The starting design was a 74-residue helical minibinder directed at the phosphate ABC transporter substrate-binding protein of Thiohalocapsa sp.

Target sequence: MALAWAMLAFAAPPPGGIEIAVIAADPPPRIDADTRSLRDIFLKRRRFDADGLPLVPLNLPPDSPLREAFSEAVLGQSPRMLAQYWNERYFQGVSPPYVVRSQEAMLRFVAATPGALGYVMACHADGRVHVVARVTVRGVTAAGRDGCAGANGPVD

Starting design: MTEAERYLKVFSIAGKAQFILSFIKKADPEKRKELEKKFEKLMEEIKELVKGNIELEEIYEYLKKKFEKLKAAQ

Folding the sequences together gives this model.
């Protein structure tokens, strides 16, 4: 029996990765910040923190490399592949997370919204928000408004 | 209502409105009219909820501008 290996491509080591900061208002909601818990929150399977505070997950635009990286690492799927999930949830009365325009907007809305959860490049996080988790994603680079050169840069 | 409850309601309704906009682009004329009516009803709810809150008013204005731009491109 010849198993044709669908070729394990031996890739060169990735140049580096990005660090994503998962952020909340201060004080943060009472949640577990492990990957499974964050997944349940951002898929709106878990709607409240341990004290009954409603959770408000927010997203970046679907074409953002940062959203793509977050969705793959935390949700296990690309934003595109989750489209059917959200279509089905919508008919059940559950809308997707609101999509903010930029990392700066993410910081502003999360800082102002008890129970909100969002994400930015770790280099974009500042004292307005509490960092509840850090997620490292390898083999990905971000540039422009999503990269560290765009920290505190123009709002989209 | 508390400020936290206001933010929660605004983001819930705005998420629905924003999701509807994604379908309006591809809808035929009859479906689009239906979706536009749903969108406009949600915007009336948002408009009342955001009064007096500068950050939340930004959400209303952004969605309104996206809708107007989408209609102008038709």
């Amino acid at each position: 029996m010849a198993l044709a290996w669908a070729m394990l491509a031996f890739a060169a080591p990735p140049p580096g990765g990005i660090e994503i900061a998962v952020i909340a208002a201060d004080p943060p909601p009472r949640i577990d910040a492990d990957t499974r818990s964050l997944r349940d929150i951002f898929l709106k399977r878990r709607r409240f923190d341990a004290d009954g505070l409603p959770l408000v997950p927010l997203n970046l635009p679907p074409d953002s490399p940062l959203r793509e990286a977050f969705s793959e690492a935390v949700l296990g799927q690309s934003p595109r592949m989750l489209a059917q999930y959200w279509n089905e949830r919508y008919f059940q009365g559950v809308s997707p997370p609101y999509v903010v325009r930029s990392q700066e907007a993410m910081l502003r809305f999360v800082a102002a919204t008890p129970g909100a959860l969002g994400y930015v490049m770790a280099c974009h996080a500042d004292g307005r928000v509490h960092v509840v988790a850090r997620v490292t994603v390898r083999g990905v680079t971000a540039a422009g408004r999503d990269g560290c050169a765009g920290a505190n840069g123009p709002v989209d | 209502m508390t400020e936290a409850e206001r933010y929660l309601k605004v983001f819930s309704i705005a998420g629905k409105a924003q999701f509807i906009l994604s379908f309006i682009k591809k809808a035929d004329p009859e479906k689009r009219k239906e979706l536009e009516k749903k969108f406009e009803k949600l915007m009336e709810e948002i408009k009342e909820l955001v009064k007096g809150n500068i950050e939340l008013e930004e959400i209303y204005e952004y969605l309104k501008k996206k809708f107007e731009k989408l209609k102008a491109a038709q």

All structures and binding outcomes described here were computed from modelled complexes, and none was measured. The binder lay against the target through its first and third helices. Helix 1 ran from the target's Pro114, across Val56, Leu58 and Tyr98, to Asn87 and Tyr90. Helix 3 met the target's Tyr98, Phe109, Arg101 and Arg108. Each mutant was made from the current lead, initially this design, and compared with it. Throughout, edited residues belong to the binder and their contact partners to the target.

## Mutant 1

The edits were Gln18 to Phe, Glu58 to Phe and Ile59 to Asn. Gln18 had packed against Tyr98 and Val99 and hydrogen-bonded to the Val99 backbone, Glu58 had formed salt bridges with Arg101 and Arg108, and Ile59 had touched Tyr98 and Phe109. Predicted target engagement was greatly reduced, and no reliable pose emerged. Polar and hydrophobic contacts were altered together, so no single edit could be blamed.

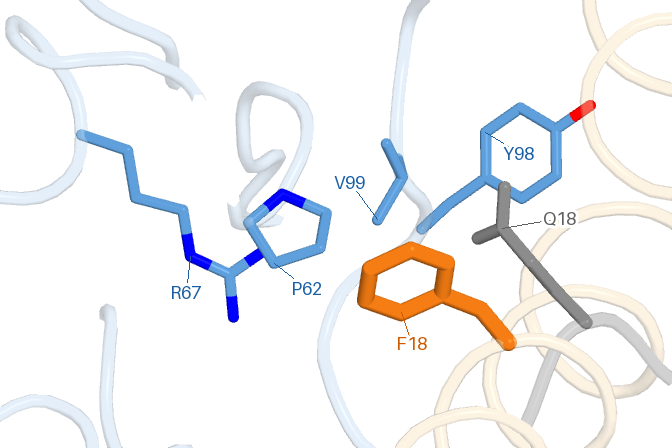
Gln18 to Phe beside the target's Tyr98 and Val99, with the old side chain gray, the new one orange and target residues blue. Only one of the repeated predictions is pictured each time, with dashes for its possible hydrogen bonds; a bond that most other predictions lack is treated as absent in the text.

## Mutant 2

Tyr7 to Arg, Gly15 to Asp and Phe23 to Asp were combined. Tyr7 had rested on Ala112 and Thr113, Gly15 had grazed Ser95, Pro96 and Tyr98, and Phe23 had touched Asn87. The edits shifted predicted binding sharply for the worse. The binder could not be placed with confidence, perhaps because charges now faced largely uncharged surfaces.

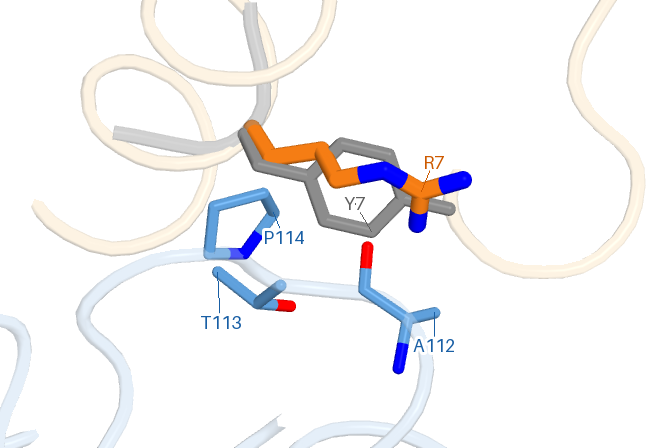
Tyr7 to Arg near the target's Ala112, Thr113 and Pro114.

## Mutant 3

Leu8 to Asn, at a position touching Pro54 and Val56, accompanied Gly15 to Asp and Gln18 to Phe, both facing the Tyr98 loop. Predicted binding was far lower, with no dependable pose. Lost packing, crowding of the loop or the missing hydrogen bond could each have contributed.

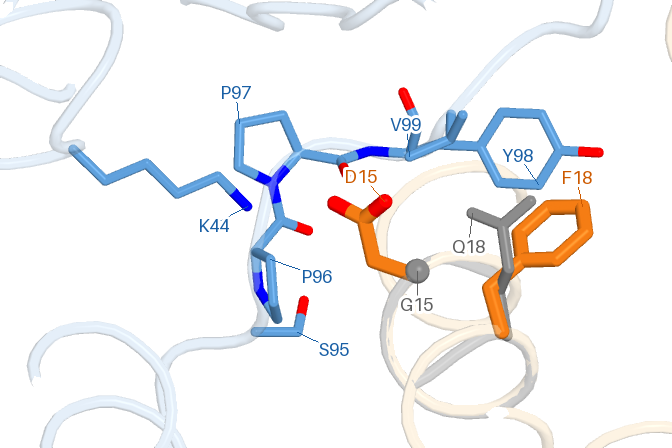
Gln18 to Phe and Gly15 to Asp along the target's Ser95 to Val99.

## Mutant 4

The sole edit, Glu58 to Val, replaced the partner of Arg101 and Arg108. Owing to it, the modelled complex weakened greatly. Valine made no lasting target contact, suggesting that the carboxylate's pairing with this basic patch was important.

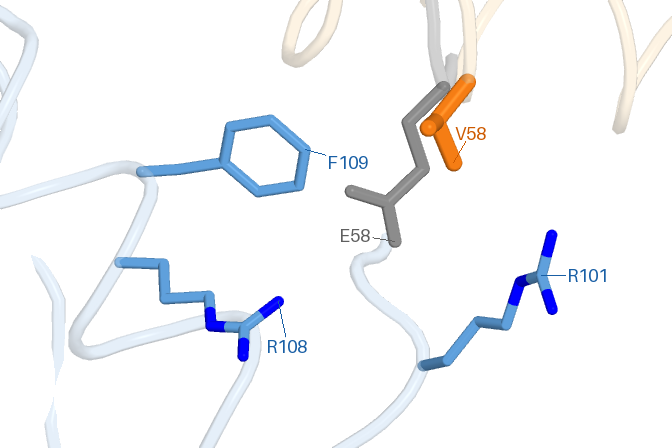
Glu58 to Val near the target's Arg101, Arg108 and Phe109.

## Mutant 5

Glu55 to Asp shortened the acid paired with Arg108, while Tyr62 to Glu replaced a ring lying against Arg101. This mutant was predicted to bind more strongly and became the current lead. Asp55 kept the salt bridge and also touched Phe109, while Glu62 both packed and paired with Arg101. Better charge matching was a likely reason, although neither edit was tested alone.

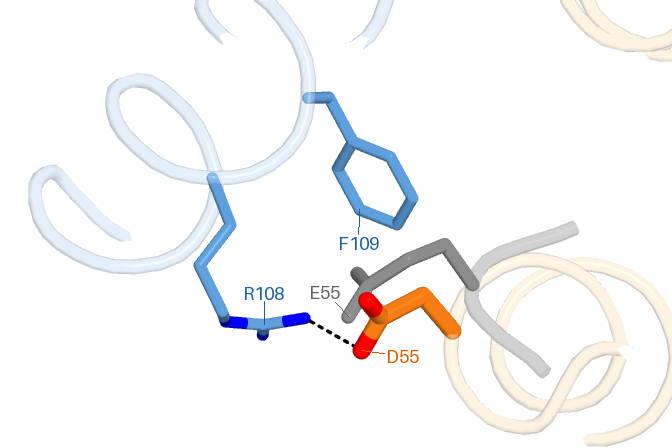
Glu55 to Asp beside the target's Arg108 and Phe109.

## Mutant 6

The edits were Tyr7 to Asp, Phe19 to Leu and Glu62 to Arg. Tyr7 had covered Phe109, Ala112 and Thr113, Phe19 had touched Trp86, Asn87, Tyr90 and Pro96, and Glu62 had paired with Arg101. Predicted engagement fell steeply. The binder adopted a different pose, with Asp7 hydrogen-bonded to Tyr98, Leu19 on Pro27 and Pro114, and Arg62 on Phe48. Repulsion from the target's Arg101 may have helped displace it.

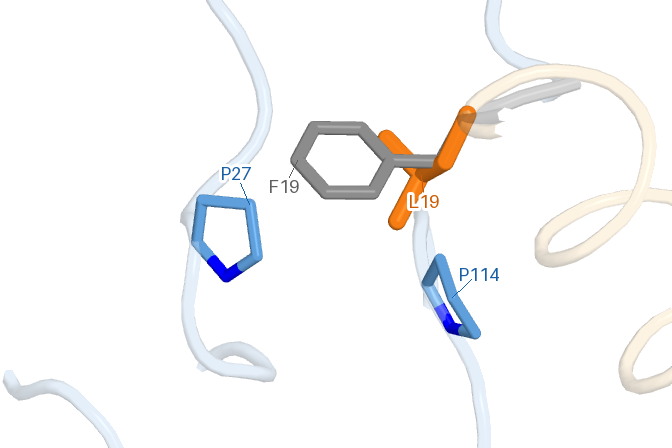
Phe19 to Leu with the target's Pro27 and Pro114.

## Mutant 7

Phe11 to Tyr added a hydroxyl to a ring seated among Val56, Leu58, Tyr98 and Phe109, and Glu62 to Asp shortened the partner of Arg101. Placed in the current lead, they shifted predicted binding unfavorably. Tyr11 kept its contacts and reached Thr113, while Asp62 retained the salt bridge but lost its packing. That loss, or a hydroxyl in a nonpolar pocket, could account for the decline.

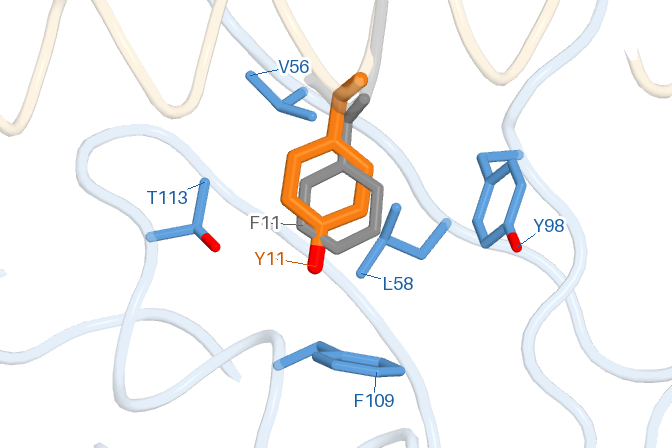
Phe11 to Tyr among the target's Val56, Leu58, Tyr98, Phe109 and Thr113.

## Mutant 8

Gly15 to Asp and Gln18 to Glu altered a residue skimming the Tyr98 loop and another hydrogen-bonded to Val99. For this pair, predicted binding was much lower. Asp15 gained a salt bridge to Lys44 and a hydrogen bond to Ser95, but Glu18 only brushed Tyr90 and Ser95. The new interactions apparently could not replace the glutamine's hold on the loop.

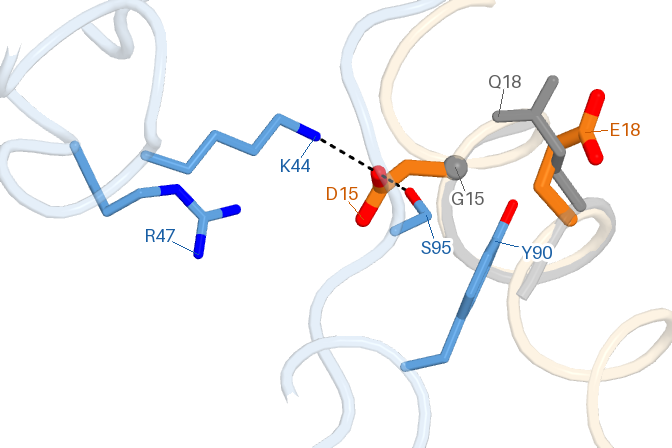
Gln18 to Glu and Gly15 to Asp near the target's Lys44, Tyr90 and Ser95.

## Mutant 9

Phe23 to Lys and Glu58 to Trp replaced residues contacting Asn87 and Arg108, respectively. With these edits the modelled complex weakened severely and had no credible pose. Losing the acid may have been enough, as in mutant 4.

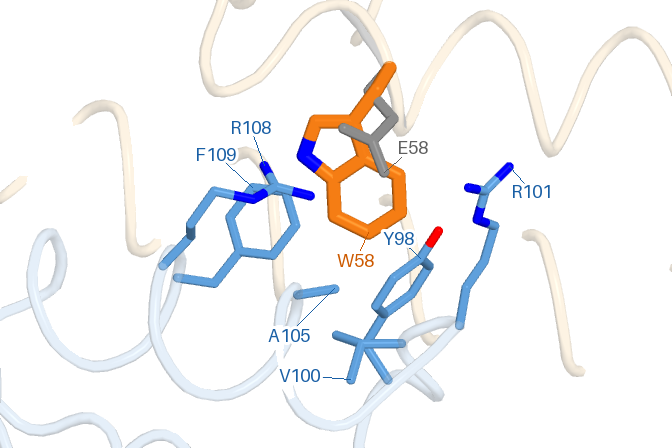
Glu58 to Trp near the target's Arg101, Arg108 and Phe109.

## Mutant 10

Phe19 to Asn alone replaced the ring touching Trp86, Asn87, Tyr90 and Pro96. The mutant was predicted to bind more strongly and became the current lead. Asn19 retained only the Pro96 contact, so the contacts did not explain the gain. A small polar group may have fitted beside the loop more comfortably.

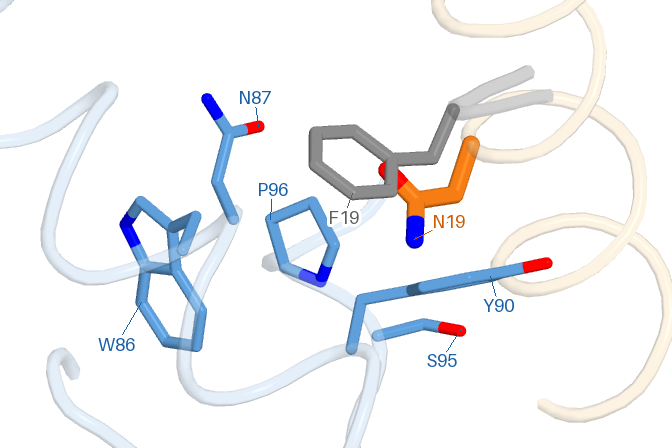
Phe19 to Asn near the target's Trp86, Asn87, Tyr90 and Pro96.

## Mutant 11

Asp55 to Leu changed a residue that paired with Arg108 and touched Phe109. Predicted engagement was reduced. Leucine packed against both, but hydrophobic contact seemed a poor substitute for the salt bridge.

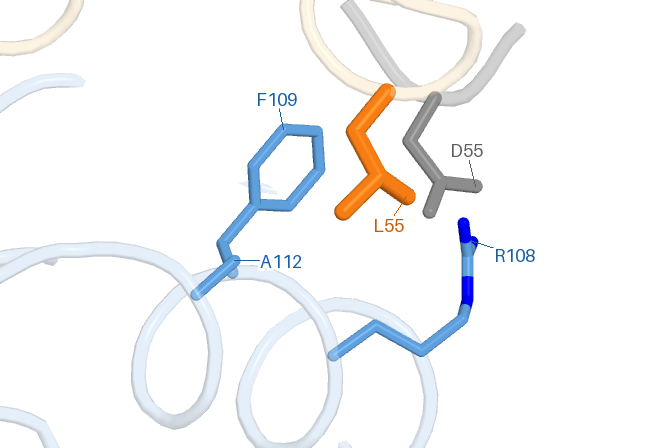
Asp55 to Leu beside the target's Arg108 and Phe109.

## Mutant 12

Lys66 to Asp reversed the charge of a residue with no persistent target contact. It left predicted binding about where it was and was not retained. Asp66 formed a salt bridge with Arg101, possibly a redundant one, since the binder's Glu62 already served that arginine.

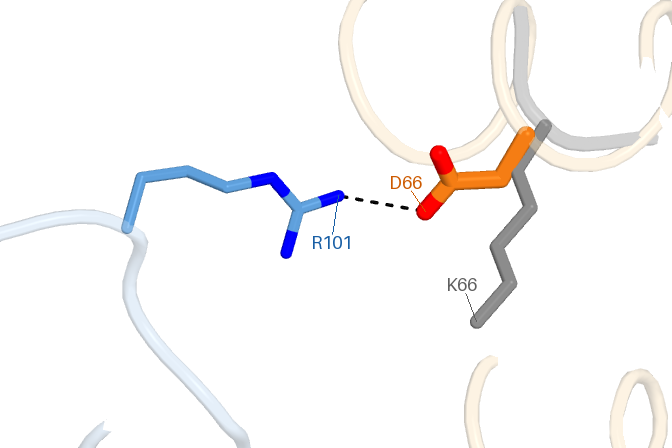
Lys66 to Asp beside the target's Arg101.

## Mutant 13

Tyr7 to Ile and Leu63 to Val shrank residues that had rested on Phe109, Ala112 and Thr113, and on Tyr98, respectively. Predicted binding was far lower. Ile7 merely grazed Thr113 and Val63 hardly reached Tyr98, suggesting that the smaller side chains left gaps.

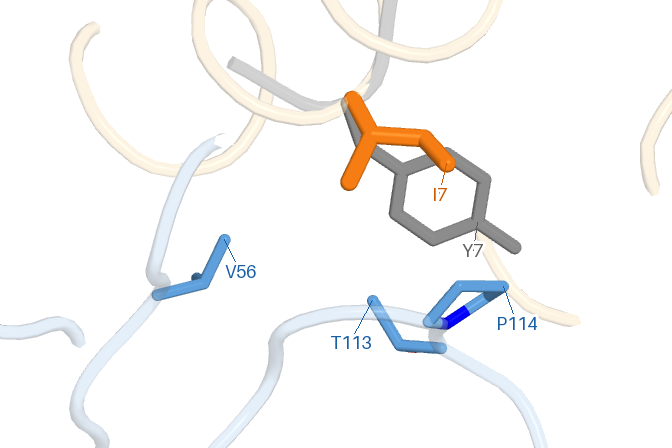
Tyr7 to Ile near the target's Val56, Thr113 and Pro114.

## Mutant 14

Lys16 to Val and Lys26 to Glu replaced lysines in faint contact with Ser95 and Asn87, respectively. Owing to these edits, the modelled complex weakened greatly. Val16 still brushed Ser95 and Glu26 made no stable contact, changes too small to explain the result.

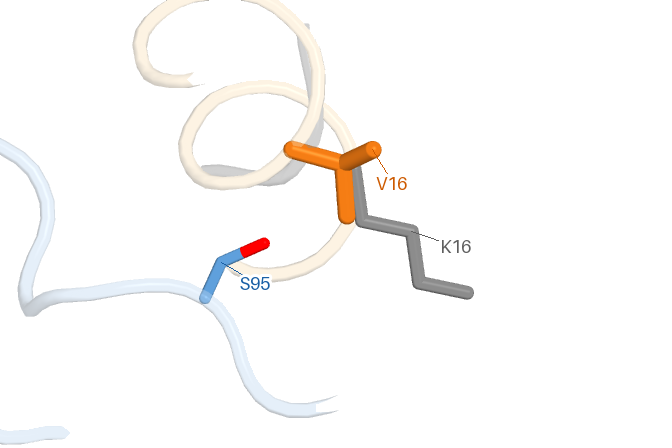
Lys16 to Val beside the target's Ser95.

## Mutant 15

Phe11 to Pro replaced the ring nestled among Val56, Leu58, Tyr98 and Phe109. This mutant was predicted to bind far less strongly and found no reliable pose. Proline probably both emptied the pocket and distorted helix 1.

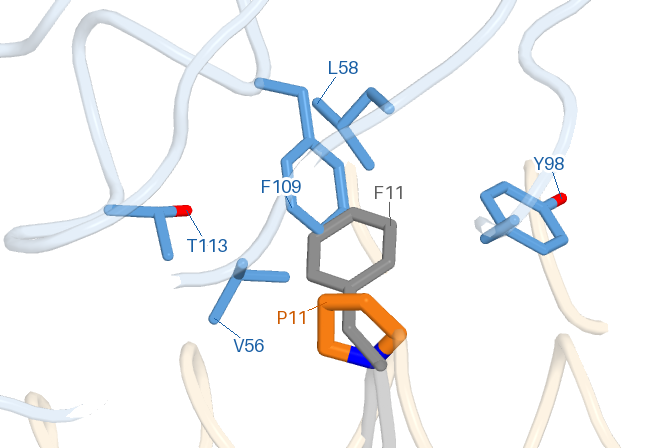
Phe11 to Pro among the target's Val56, Leu58, Tyr98 and Phe109.

## Mutant 16

Phe23 to Tyr, at a position touching Asn87 and Tyr90, was combined with Leu63 to Val, facing Tyr98. Predicted engagement was greatly reduced. Tyr23 hydrogen-bonded to Asn87 and stayed on Tyr90, and Val63 still touched Tyr98, so the contacts offered little explanation. Val63, shared with mutant 13, was a suspect but was never isolated.

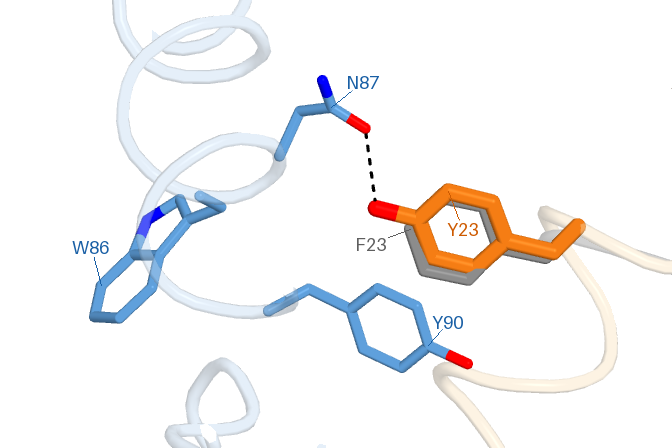
Phe23 to Tyr beside the target's Asn87 and Tyr90.

## Mutant 17

Ala14 to Val enlarged a residue lying against Tyr98. The edit shifted predicted binding unfavorably. Val14 kept that contact but the binder's Leu63 lost its own, as though the added bulk had pushed the tyrosine away.

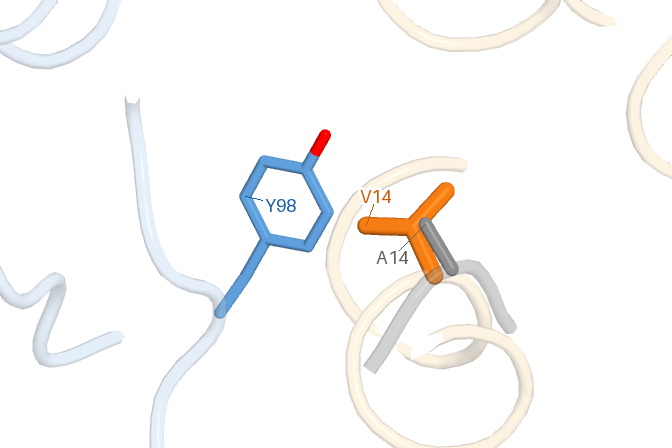
Ala14 to Val against the target's Tyr98.

## Mutant 18

The edits were Tyr7 to Ile, Phe23 to Gly and Glu62 to Leu. Tyr7 had touched Phe109, Ala112 and Thr113, Phe23 had met Asn87 and Tyr90, and Glu62 had paired with Arg101. Predicted binding was much lower, with no trustworthy pose, plausibly because aromatic packing and a salt bridge disappeared together.

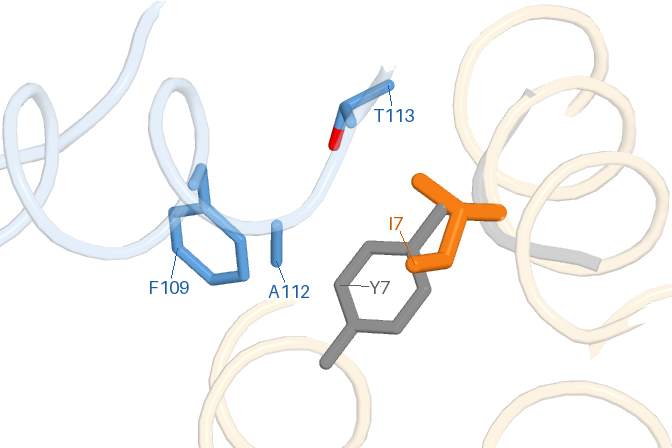
Tyr7 to Ile near the target's Phe109, Ala112 and Thr113.

## Mutant 19

Ala4 to Gly, Leu8 to Val and Gly15 to Ala were made together. Ala4 had touched Pro114, Leu8 had touched Thr113, and Gly15 had skimmed Ser95 and Tyr98. The modelled complex strengthened, and the mutant became the current lead. Gly4 only grazed Ala112 and Pro114, Val8 settled on Val56 and Pro114, and Ala15 packed against Tyr98. Helix 1 may have seated more closely, though the individual contributions were unresolved.

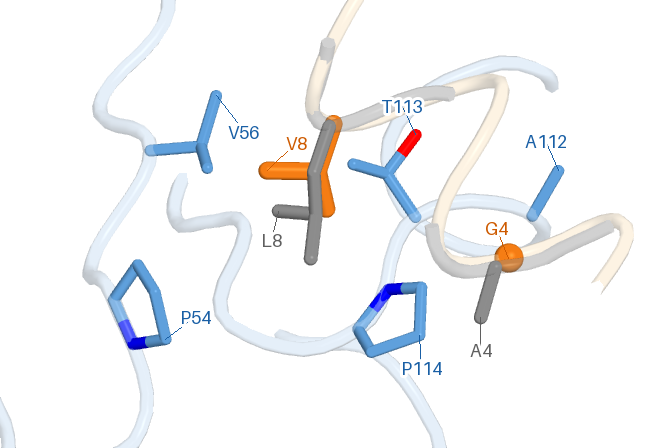
Leu8 to Val and Ala4 to Gly near the target's Val56, Ala112 and Pro114.

## The final design and the target's preferences

Mutant 19 was the best design overall, carrying Ala4 to Gly, Leu8 to Val, Gly15 to Ala, Phe19 to Asn, Glu55 to Asp and Tyr62 to Glu. It was predicted to bind far better than the starting design, through a confidently modelled interface.

Final design: MTEGERYVKVFSIAAKAQNILSFIKKADPEKRKELEKKFEKLMEEIKELVKGNIDLEEIYEELKKKFEKLKAAQ

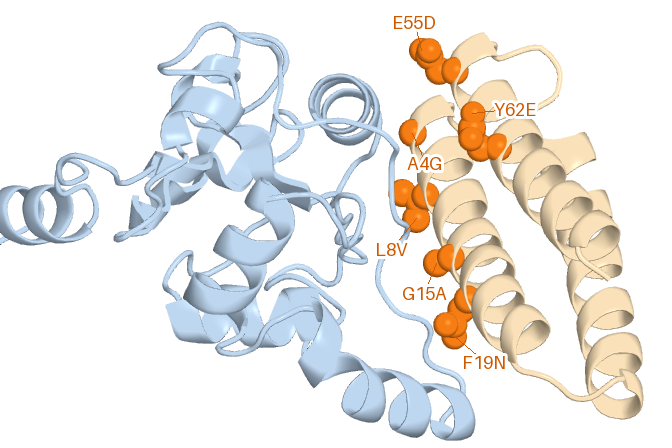
The final complex, with the target pale blue, the binder pale orange and side chains differing from the start as orange spheres.

The predictions favored a close-fitting hydrophobic center, with the binder's Phe11 among the target's Val56, Leu58, Tyr98 and Phe109, supported by binder residues Tyr7, Val8, Ile59 and Leu63. Along the target's Tyr98 loop, they favored alanines at binder positions 14 and 15, Gln18 for the backbone hydrogen bond, and a small polar residue at 19, with the binder's Phe23 beyond them on the target's Asn87 and Tyr90. Opposite the target's Arg101 and Arg108, they favored acids at binder positions 55, 58 and 62, while a further acid at 66 added nothing evident.

Single edits argued against hydrophobic replacements at binder positions 55 and 58, proline at 11 and added bulk at 14. Combined edits cautioned, less directly, against acids at 15 and 18, shrinking 7 or 63, and replacing the lysines at 16 and 26 together.